Scientist: The target is a possible transcriptional regulator from the Terrabacteria group.

Target sequence: MTGLSNYFRTRAALVTGTVDAIVEREMSEVGVLAPTSAEDLVDALCGLIDYTNVANRTVTAARLVLFLEASHDPALREALARGRAAMEASAVSAFHRLGARDPQTAATAVMACAEGLILHRIARHDTADPRPTFELVVRAAVS

Starting minibinder: MESEEEEERMLRSMYEELQEALRELENDPDDEDGMLDVMLLAIAFIVLAQDFIRKHGNDGFERALEEAEAELDIVRRIYLRRRRRRHRHH

Folding the sequences together gives this model.
Amino acid sequence: MTGLSNYFRTRAALVTGTVDAIVEREMSEVGVLAPTSAEDLVDALCGLIDYTNVANRTVTAARLVLFLEASHDPALREALARGRAAMEASAVSAFHRLGARDPQTAATAVMACAEGLILHRIARHDTADPRPTFELVVRAAVS
Amino acid sequence: MESEEEEERMLRSMYEELQEALRELENDPDDEDGMLDVMLLAIAFIVLAQDFIRKHGNDGFERALEEAEAELDIVRRIYLRRRRRRHRHH
Repeated sequence: MTGLSNYFRTRAALVTGTVDAIVEREMSEVGVLAPTSAEDLVDALCGLIDYTNVANRTVTAARLVLFLEASHDPALREALARGRAAMEASAVSAFHRLGARDPQTAATAVMACAEGLILHRIARHDTADPRPTFELVVRAAVS
Repeated sequence: MESEEEEERMLRSMYEELQEALRELENDPDDEDGMLDVMLLAIAFIVLAQDFIRKHGNDGFERALEEAEAELDIVRRIYLRRRRRRHRHH
């Protein structure tokens, strides 16, 4: 395949670089606020939804296509899995800092919630306020 | 700043490569791997150019961003439709 950039010497490097850029940007939306309370975390999660579905909708829609392609592309599958693991580790750290009894389960629940809300907005054009949903999950995790 | 100048040079190179990938796809419109390459290049360019604008307050890539977003949307829709057709024939 021709047309690969001097910046990305191989297709595997292009895949890795693209996924890393997405993950770093999304973690910046959540991690910049370094939550000190359940309310701060809910605010950050709502901000992530706004970023992915309002500010960066085209990229987010294209990400869903990449998820579908991952079944056929081991390099893409590995990069996406690594990116998700990094985001999950960040969520675990946040819940640990907030005193959750089971930070891993809390992180899993919140990430599944966010992923579902993003999918519904792209696939179903659902624009319902995400705050009550995140409040339910986050408060349950840190109570 | 040398960091801003290097980032600008990198982004310009990435945009040129995206345009080349689009031209190659135009010459071979059934190339699904080329469609994926276009999507990956476009996503990388868009995310990094948005960061550049946010970081430096320099909007020199706003038109390129709009064009990349439009092309990403077109290629995504074509790729997704072709993948669904392939899936149904399995």

Colleague: All structures here are computed, and effects on binding are predicted from them rather than measured.

Scientist: The first mutant is R54→K. Binder R54, on helix 2, rests against the target's R25, which is also positive. What happens?

Colleague: Predicted binding is about the same, so the starting design remains the baseline, our best so far. K54 forms a salt bridge with target E29 but stays near R25, so the repulsion probably persists.

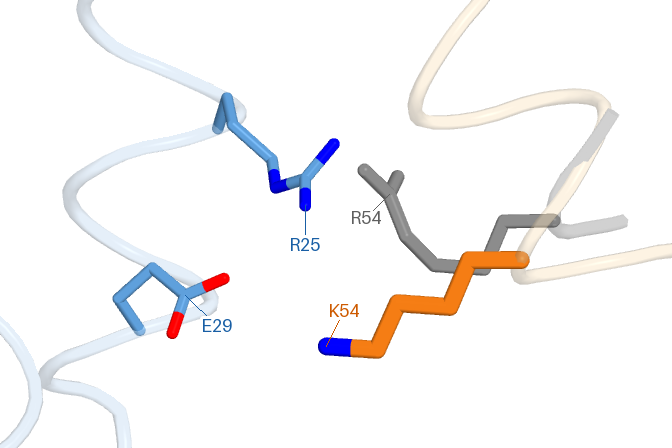
R54→K near target R25 and E29, with the old side chain gray, the new one orange and target residues blue. Here and below, any dashes link polar atoms that lie close in one sampled model; a bond that most other predictions lack is treated as absent in the text.

Scientist: What about D51→N? That helix 2 aspartate forms a salt bridge with target R25.

Colleague: The calculation has no real preference, and the baseline stays. Neutral N51 only grazes R25, while binder D33 pairs with target R11 and binder L80 meets target V65. Either the bridge matters little or those gains offset it.

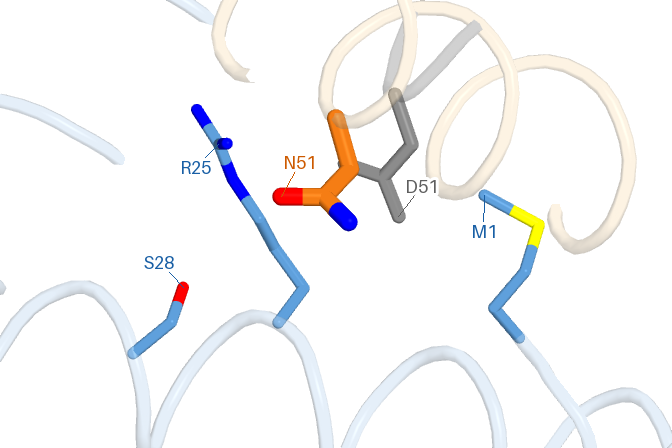
D51→N with target M1, R25 and S28.

Scientist: Next come E24→A and M39→G. E24, on helix 1, has no lasting target contact; M39, on helix 2, lies against target V65.

Colleague: This mutant is expected to be a far weaker binder and is dropped. It cannot be placed reliably on the target. Glycine removes a nonpolar side chain and may loosen helix 2, though the edits aren't separated.

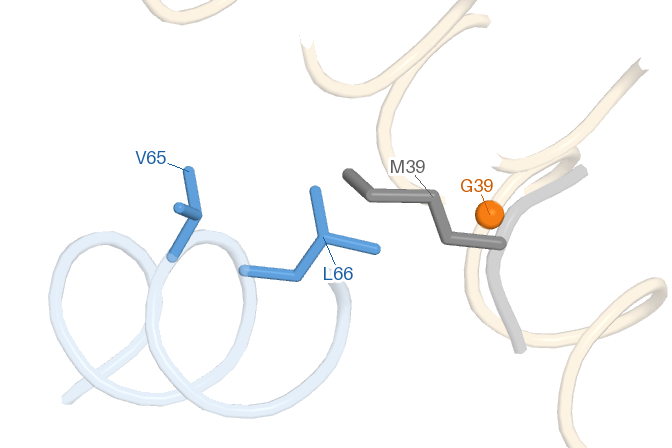
M39→G with target V65 and L66.

Scientist: And D33→E with Y79→F? D33, on helix 2, has no regular partner in the baseline. Y79, on helix 3, touches target V65 and hydrogen-bonds to target E69.

Colleague: Together they are predicted to strengthen binding, and both enter the baseline. F79 loses the hydrogen bond but lies against both residues, binder L80 joins it at V65, and E33 finds no consistent partner. A more nonpolar ring may suit this patch, but either edit could be responsible.

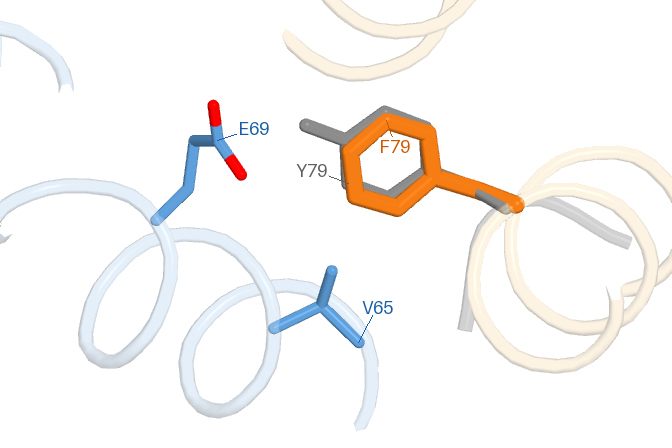
Y79→F with target V65 and E69.

Scientist: L41→A shortens a helix 2 leucine that contacts target L14. How does it fare?

Colleague: By the model, it is about as likely to bind, so L41 stays. Alanine just brushes target L14 and T18, and binder E17 loses its packing against target S5. The leucine's contact seems dispensable.

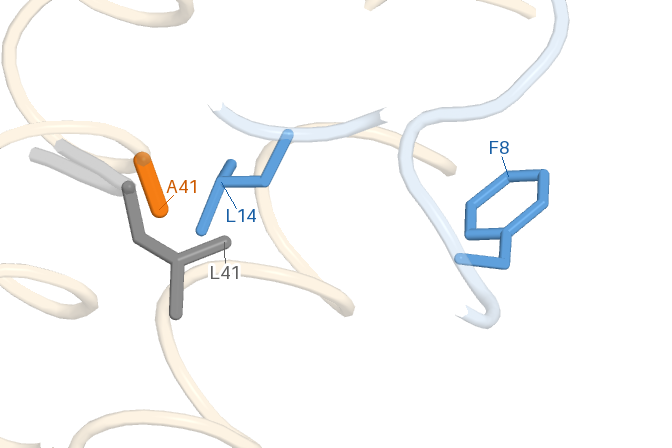
L41→A with target F8 and L14.

Scientist: Now E69→R, L80→F and R83→Y, all on helix 3. Binder E69 grazes target T58, L80 meets target V65, and R83 lightly touches the target's own E69.

Colleague: Expected binding hardly moves, and none is kept. Both rings reach target L68, F80 retains V65, and R69 skims target A55, N56 and T58. Binder R86 pairs with target E69, but binder E17, L36 and M39 lose contacts, so gains and losses may cancel.

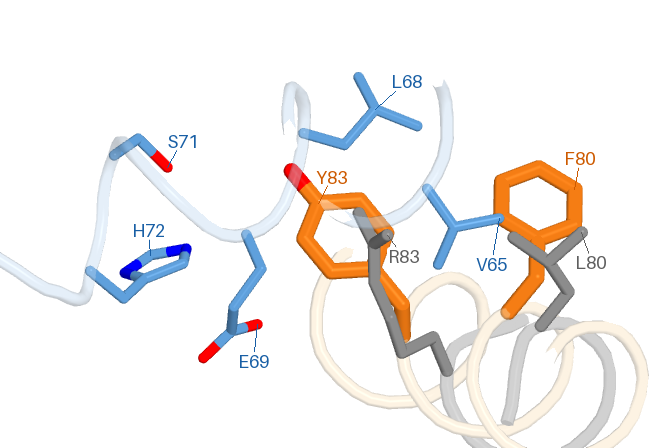
R83→Y and L80→F with target V65, L68, E69, S71 and H72.

Scientist: What of I43→V, I46→G and L72→A? On helix 2, I43 sits against target T18, I22, V59 and A62, and I46 against V59. L72, on helix 3, covers target T58, V59 and A62.

Colleague: The calculation strongly disfavors this mutant, and the baseline stands. No dependable bound arrangement emerges. All three side chains shrink around target V59, which probably hollows out a hydrophobic core, although no single edit can be blamed.

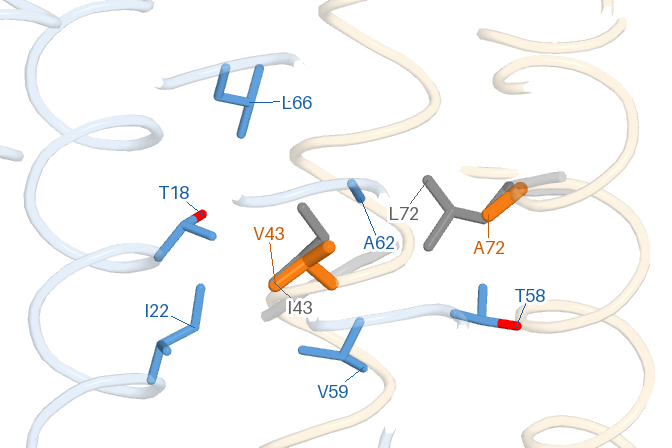
I43→V and L72→A with target T18, I22, T58, V59, A62 and L66.

Scientist: Take V47→Y, L72→P and D73→N. V47, on helix 2, contacts target A21 and R25. L72 covers the patch around target V59, and neighboring D73 grazes target T58.

Colleague: It is much less likely to bind, by the model, and is set aside with its contacts unresolved. Proline may disrupt helix 3, and tyrosine may be too large for valine's place.

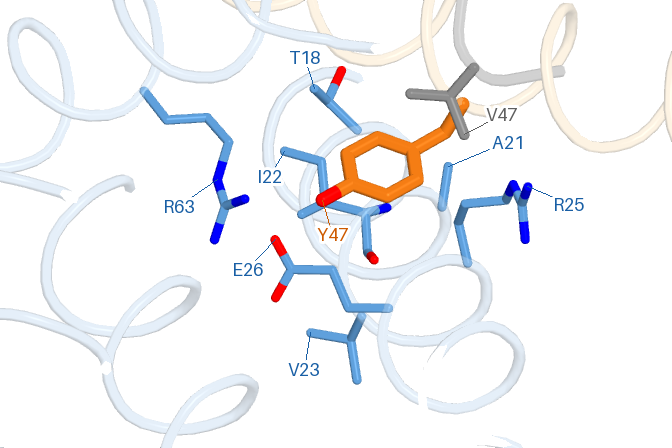
V47→Y laid onto the baseline's pose, near target A21, I22, R25 and E26.

Scientist: How about L40→M with L72→K? L40, on helix 2, nestles among target L14, V15, T18 and L66, with a backbone hydrogen bond to T18. L72 again starts against target T58, V59 and A62.

Colleague: The pair is predicted to weaken binding greatly, so neither is retained. There is no trustworthy placement. Burying lysine's charge in a largely nonpolar patch is a plausible cost, and flexible methionine may also fit less well.

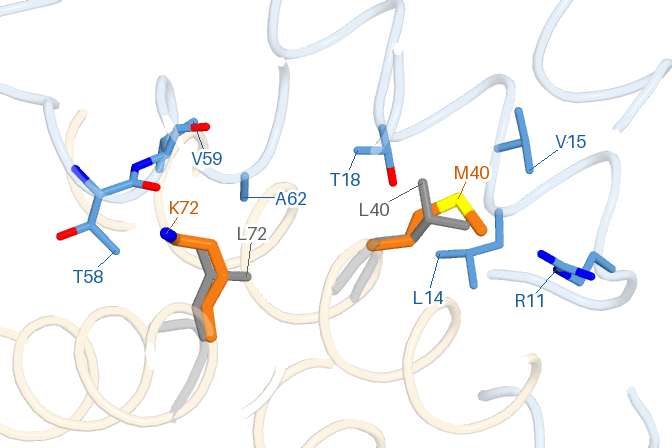
L40→M and L72→K laid onto the baseline's pose, near target L14, V15, T18, T58, V59 and A62.

Scientist: Then L41→I, I43→Y and E69→S? L41 touches target L14, I43 lies among target T18, I22, V59 and A62, and binder E69 brushes target T58.

Colleague: A far weaker binder is expected, and the baseline is unchanged. The bound structure is uncertain, but tyrosine's large ring and hydroxyl may fit poorly in I43's enclosed site. The other edits could contribute.

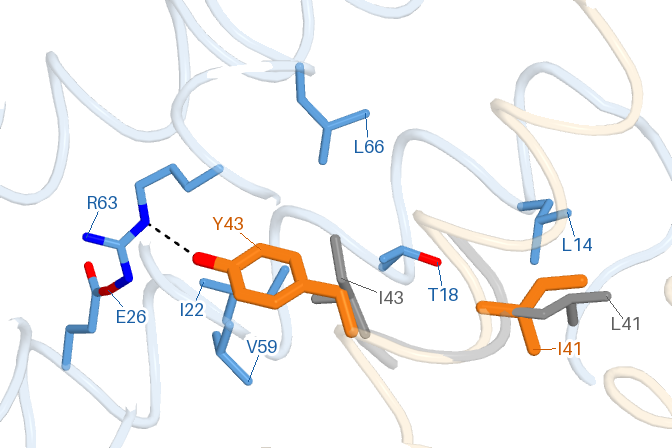
I43→Y and L41→I with target L14, T18, I22, V59 and L66.

Scientist: V47→I adds one carbon to the side chain facing target A21 and R25. What follows?

Colleague: The calculation favors it, and I47 joins the baseline. It keeps both contacts and reaches target I22, although binder L40 loses target V15. A modest aliphatic extension probably fills spare room, where the earlier tyrosine may have been excessive.

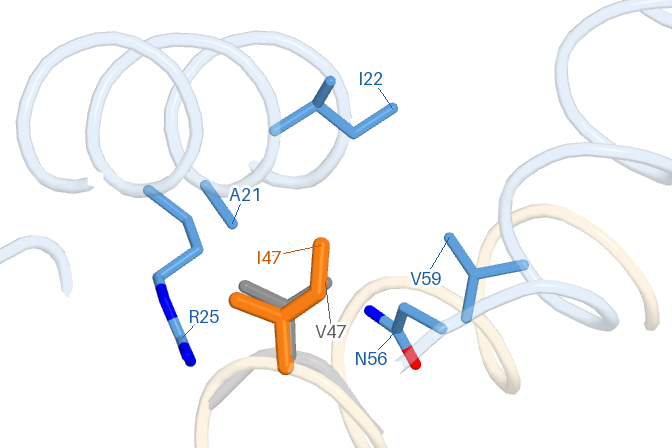
V47→I with target A21, I22, R25, N56 and V59.

Scientist: And E69→N with R76→M? Binder E69 now skims target N56 and T58, while R76, on helix 3, lies along target A61, A62 and V65.

Colleague: Predicted binding is essentially level, and neither is adopted. N69 grazes T58, and M76 covers the same residues as arginine. That suggests position 76 contributes through its hydrocarbon stretch more than its charge.

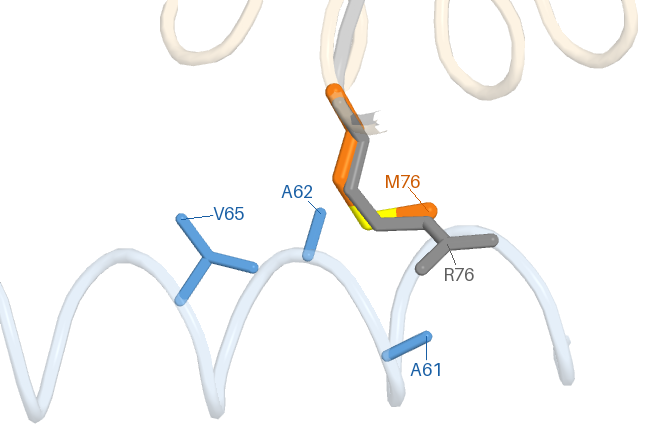
R76→M with target A61, A62 and V65.

Scientist: Consider D37→M, A44→L and D73→S. On helix 2, D37 forms a salt bridge with target R11 and touches target L14, while A44 meets target T18. D73 brushes target T58.

Colleague: This is expected to be a stronger binder, and all three edits pass into the baseline. M37 gives up the bridge and contacts target M1 and L14, L44 spans target F8 and T18, and S73 still brushes T58. Binder L40 regains target V15, while binder M14 loses F8 and binder I43 loses target V59. Broader nonpolar coverage may outweigh the losses, though no edit is isolated.

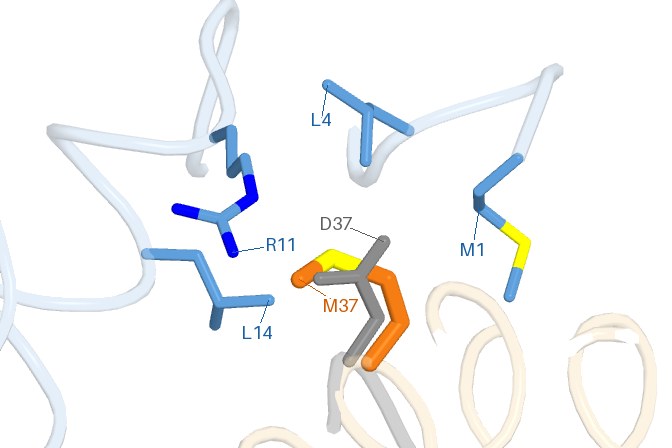
D37→M with target M1, L4, R11 and L14.

Scientist: What does R83→Q do? In this baseline, R83 forms a salt bridge with target E69.

Colleague: It leaves modelled binding much as it was, so R83 stays. Glutamine hydrogen-bonds to target E69 and the backbone of target V65, and binder R86 takes up a bridge to E69, plausibly compensating.

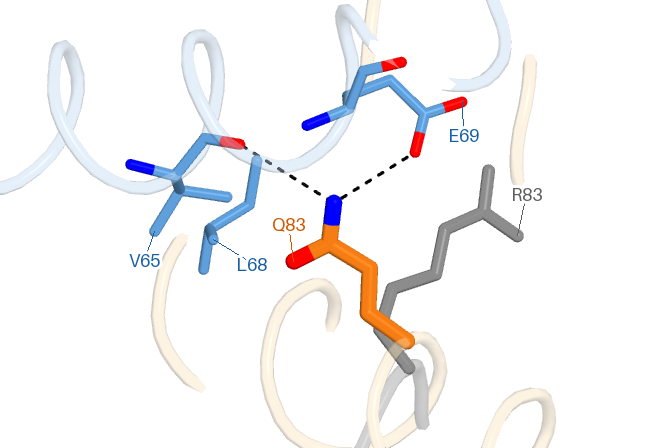
R83→Q with target V65, L68 and E69.

Scientist: Suppose Y15→G accompanies R54→K. Binder Y15, on helix 1, has no persistent target contact, and R54 remains near target R25.

Colleague: The mutant is neither favored nor disfavored, and the baseline holds. K54 again pairs with target E29, and binder Q50 hydrogen-bonds to R25. Binder E17 and L44 lose packing against target S5 and T18 respectively, perhaps balancing those gains.

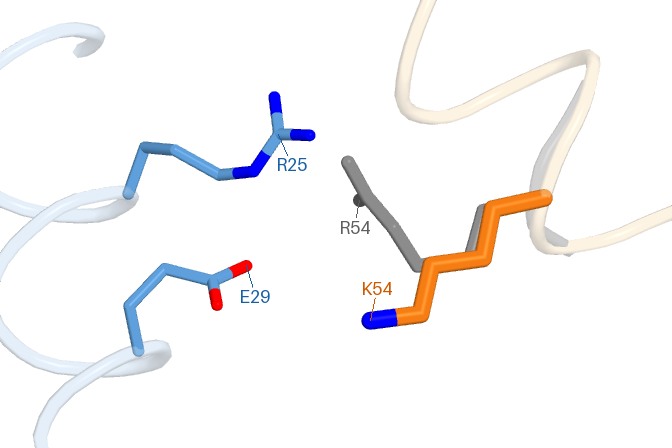
R54→K with target R25 and E29.

Scientist: And L80→I, where leucine rests on target V65?

Colleague: The model rates it about equally likely to bind, and L80 is retained. Isoleucine scarcely reaches V65, and binder M37 loses target M1, suggesting that neither contact is decisive.

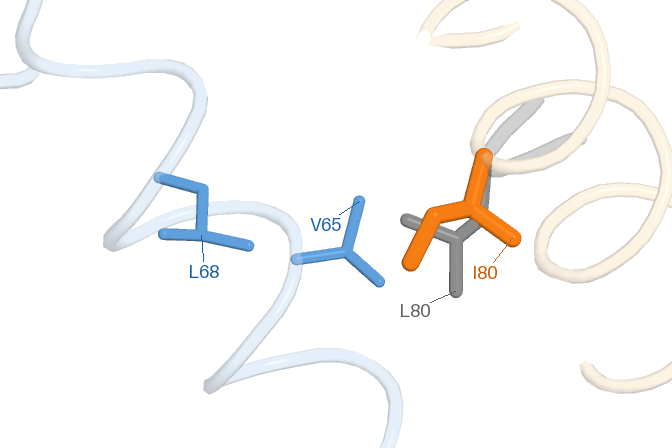
L80→I with target V65 and L68.

Scientist: Which design comes out best overall?

Colleague: The one carrying D33→E, D37→M, A44→L, V47→I, D73→S and Y79→F. It is expected to be a far stronger binder than the start. Its interface is confidently modelled, with binder E33 now forming a salt bridge to target R11.

Final sequence: MESEEEEERMLRSMYEELQEALRELENDPDDEEGMLMVMLLAILFIILAQDFIRKHGNDGFERALEEAEAELSIVRRIFLRRRRRRHRHH

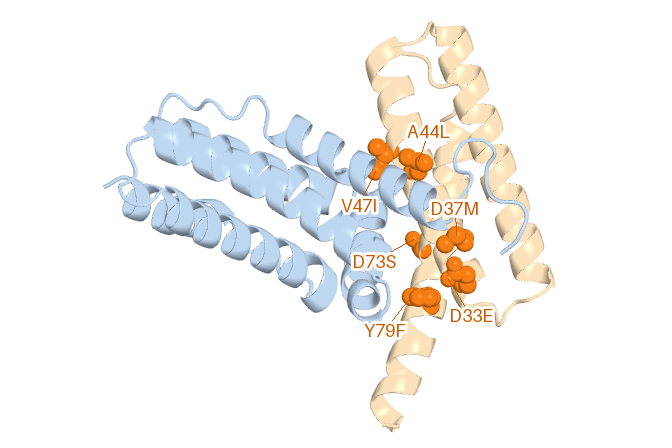
The final complex, with the target pale blue, the binder pale orange and side chains that differ from the start as orange spheres.

Scientist: So what does this target want from a binder?

Colleague: The predictions favor a closely fitted hydrophobic face on helices 2 and 3. Binder L40, I43 and I47 cover the target helix from L14 to R25, binder I46 and L72 meet target V59, and binder R76 and F79 lie against target V65. Isoleucine at 47 is the one gain traceable to a single edit; nonpolar M37, L44 and F79 are favored within combinations.

Polar contacts at the rim look more interchangeable, since binder positions 51, 54 and 83 accept substitutions with little predicted effect. The calculations argue against shrinking the core, crowding it with tyrosine at 43 or 47, placing charge or proline at 72, or putting glycine on helix 2's contact face. Each of those warnings is inferred from mutants with several edits.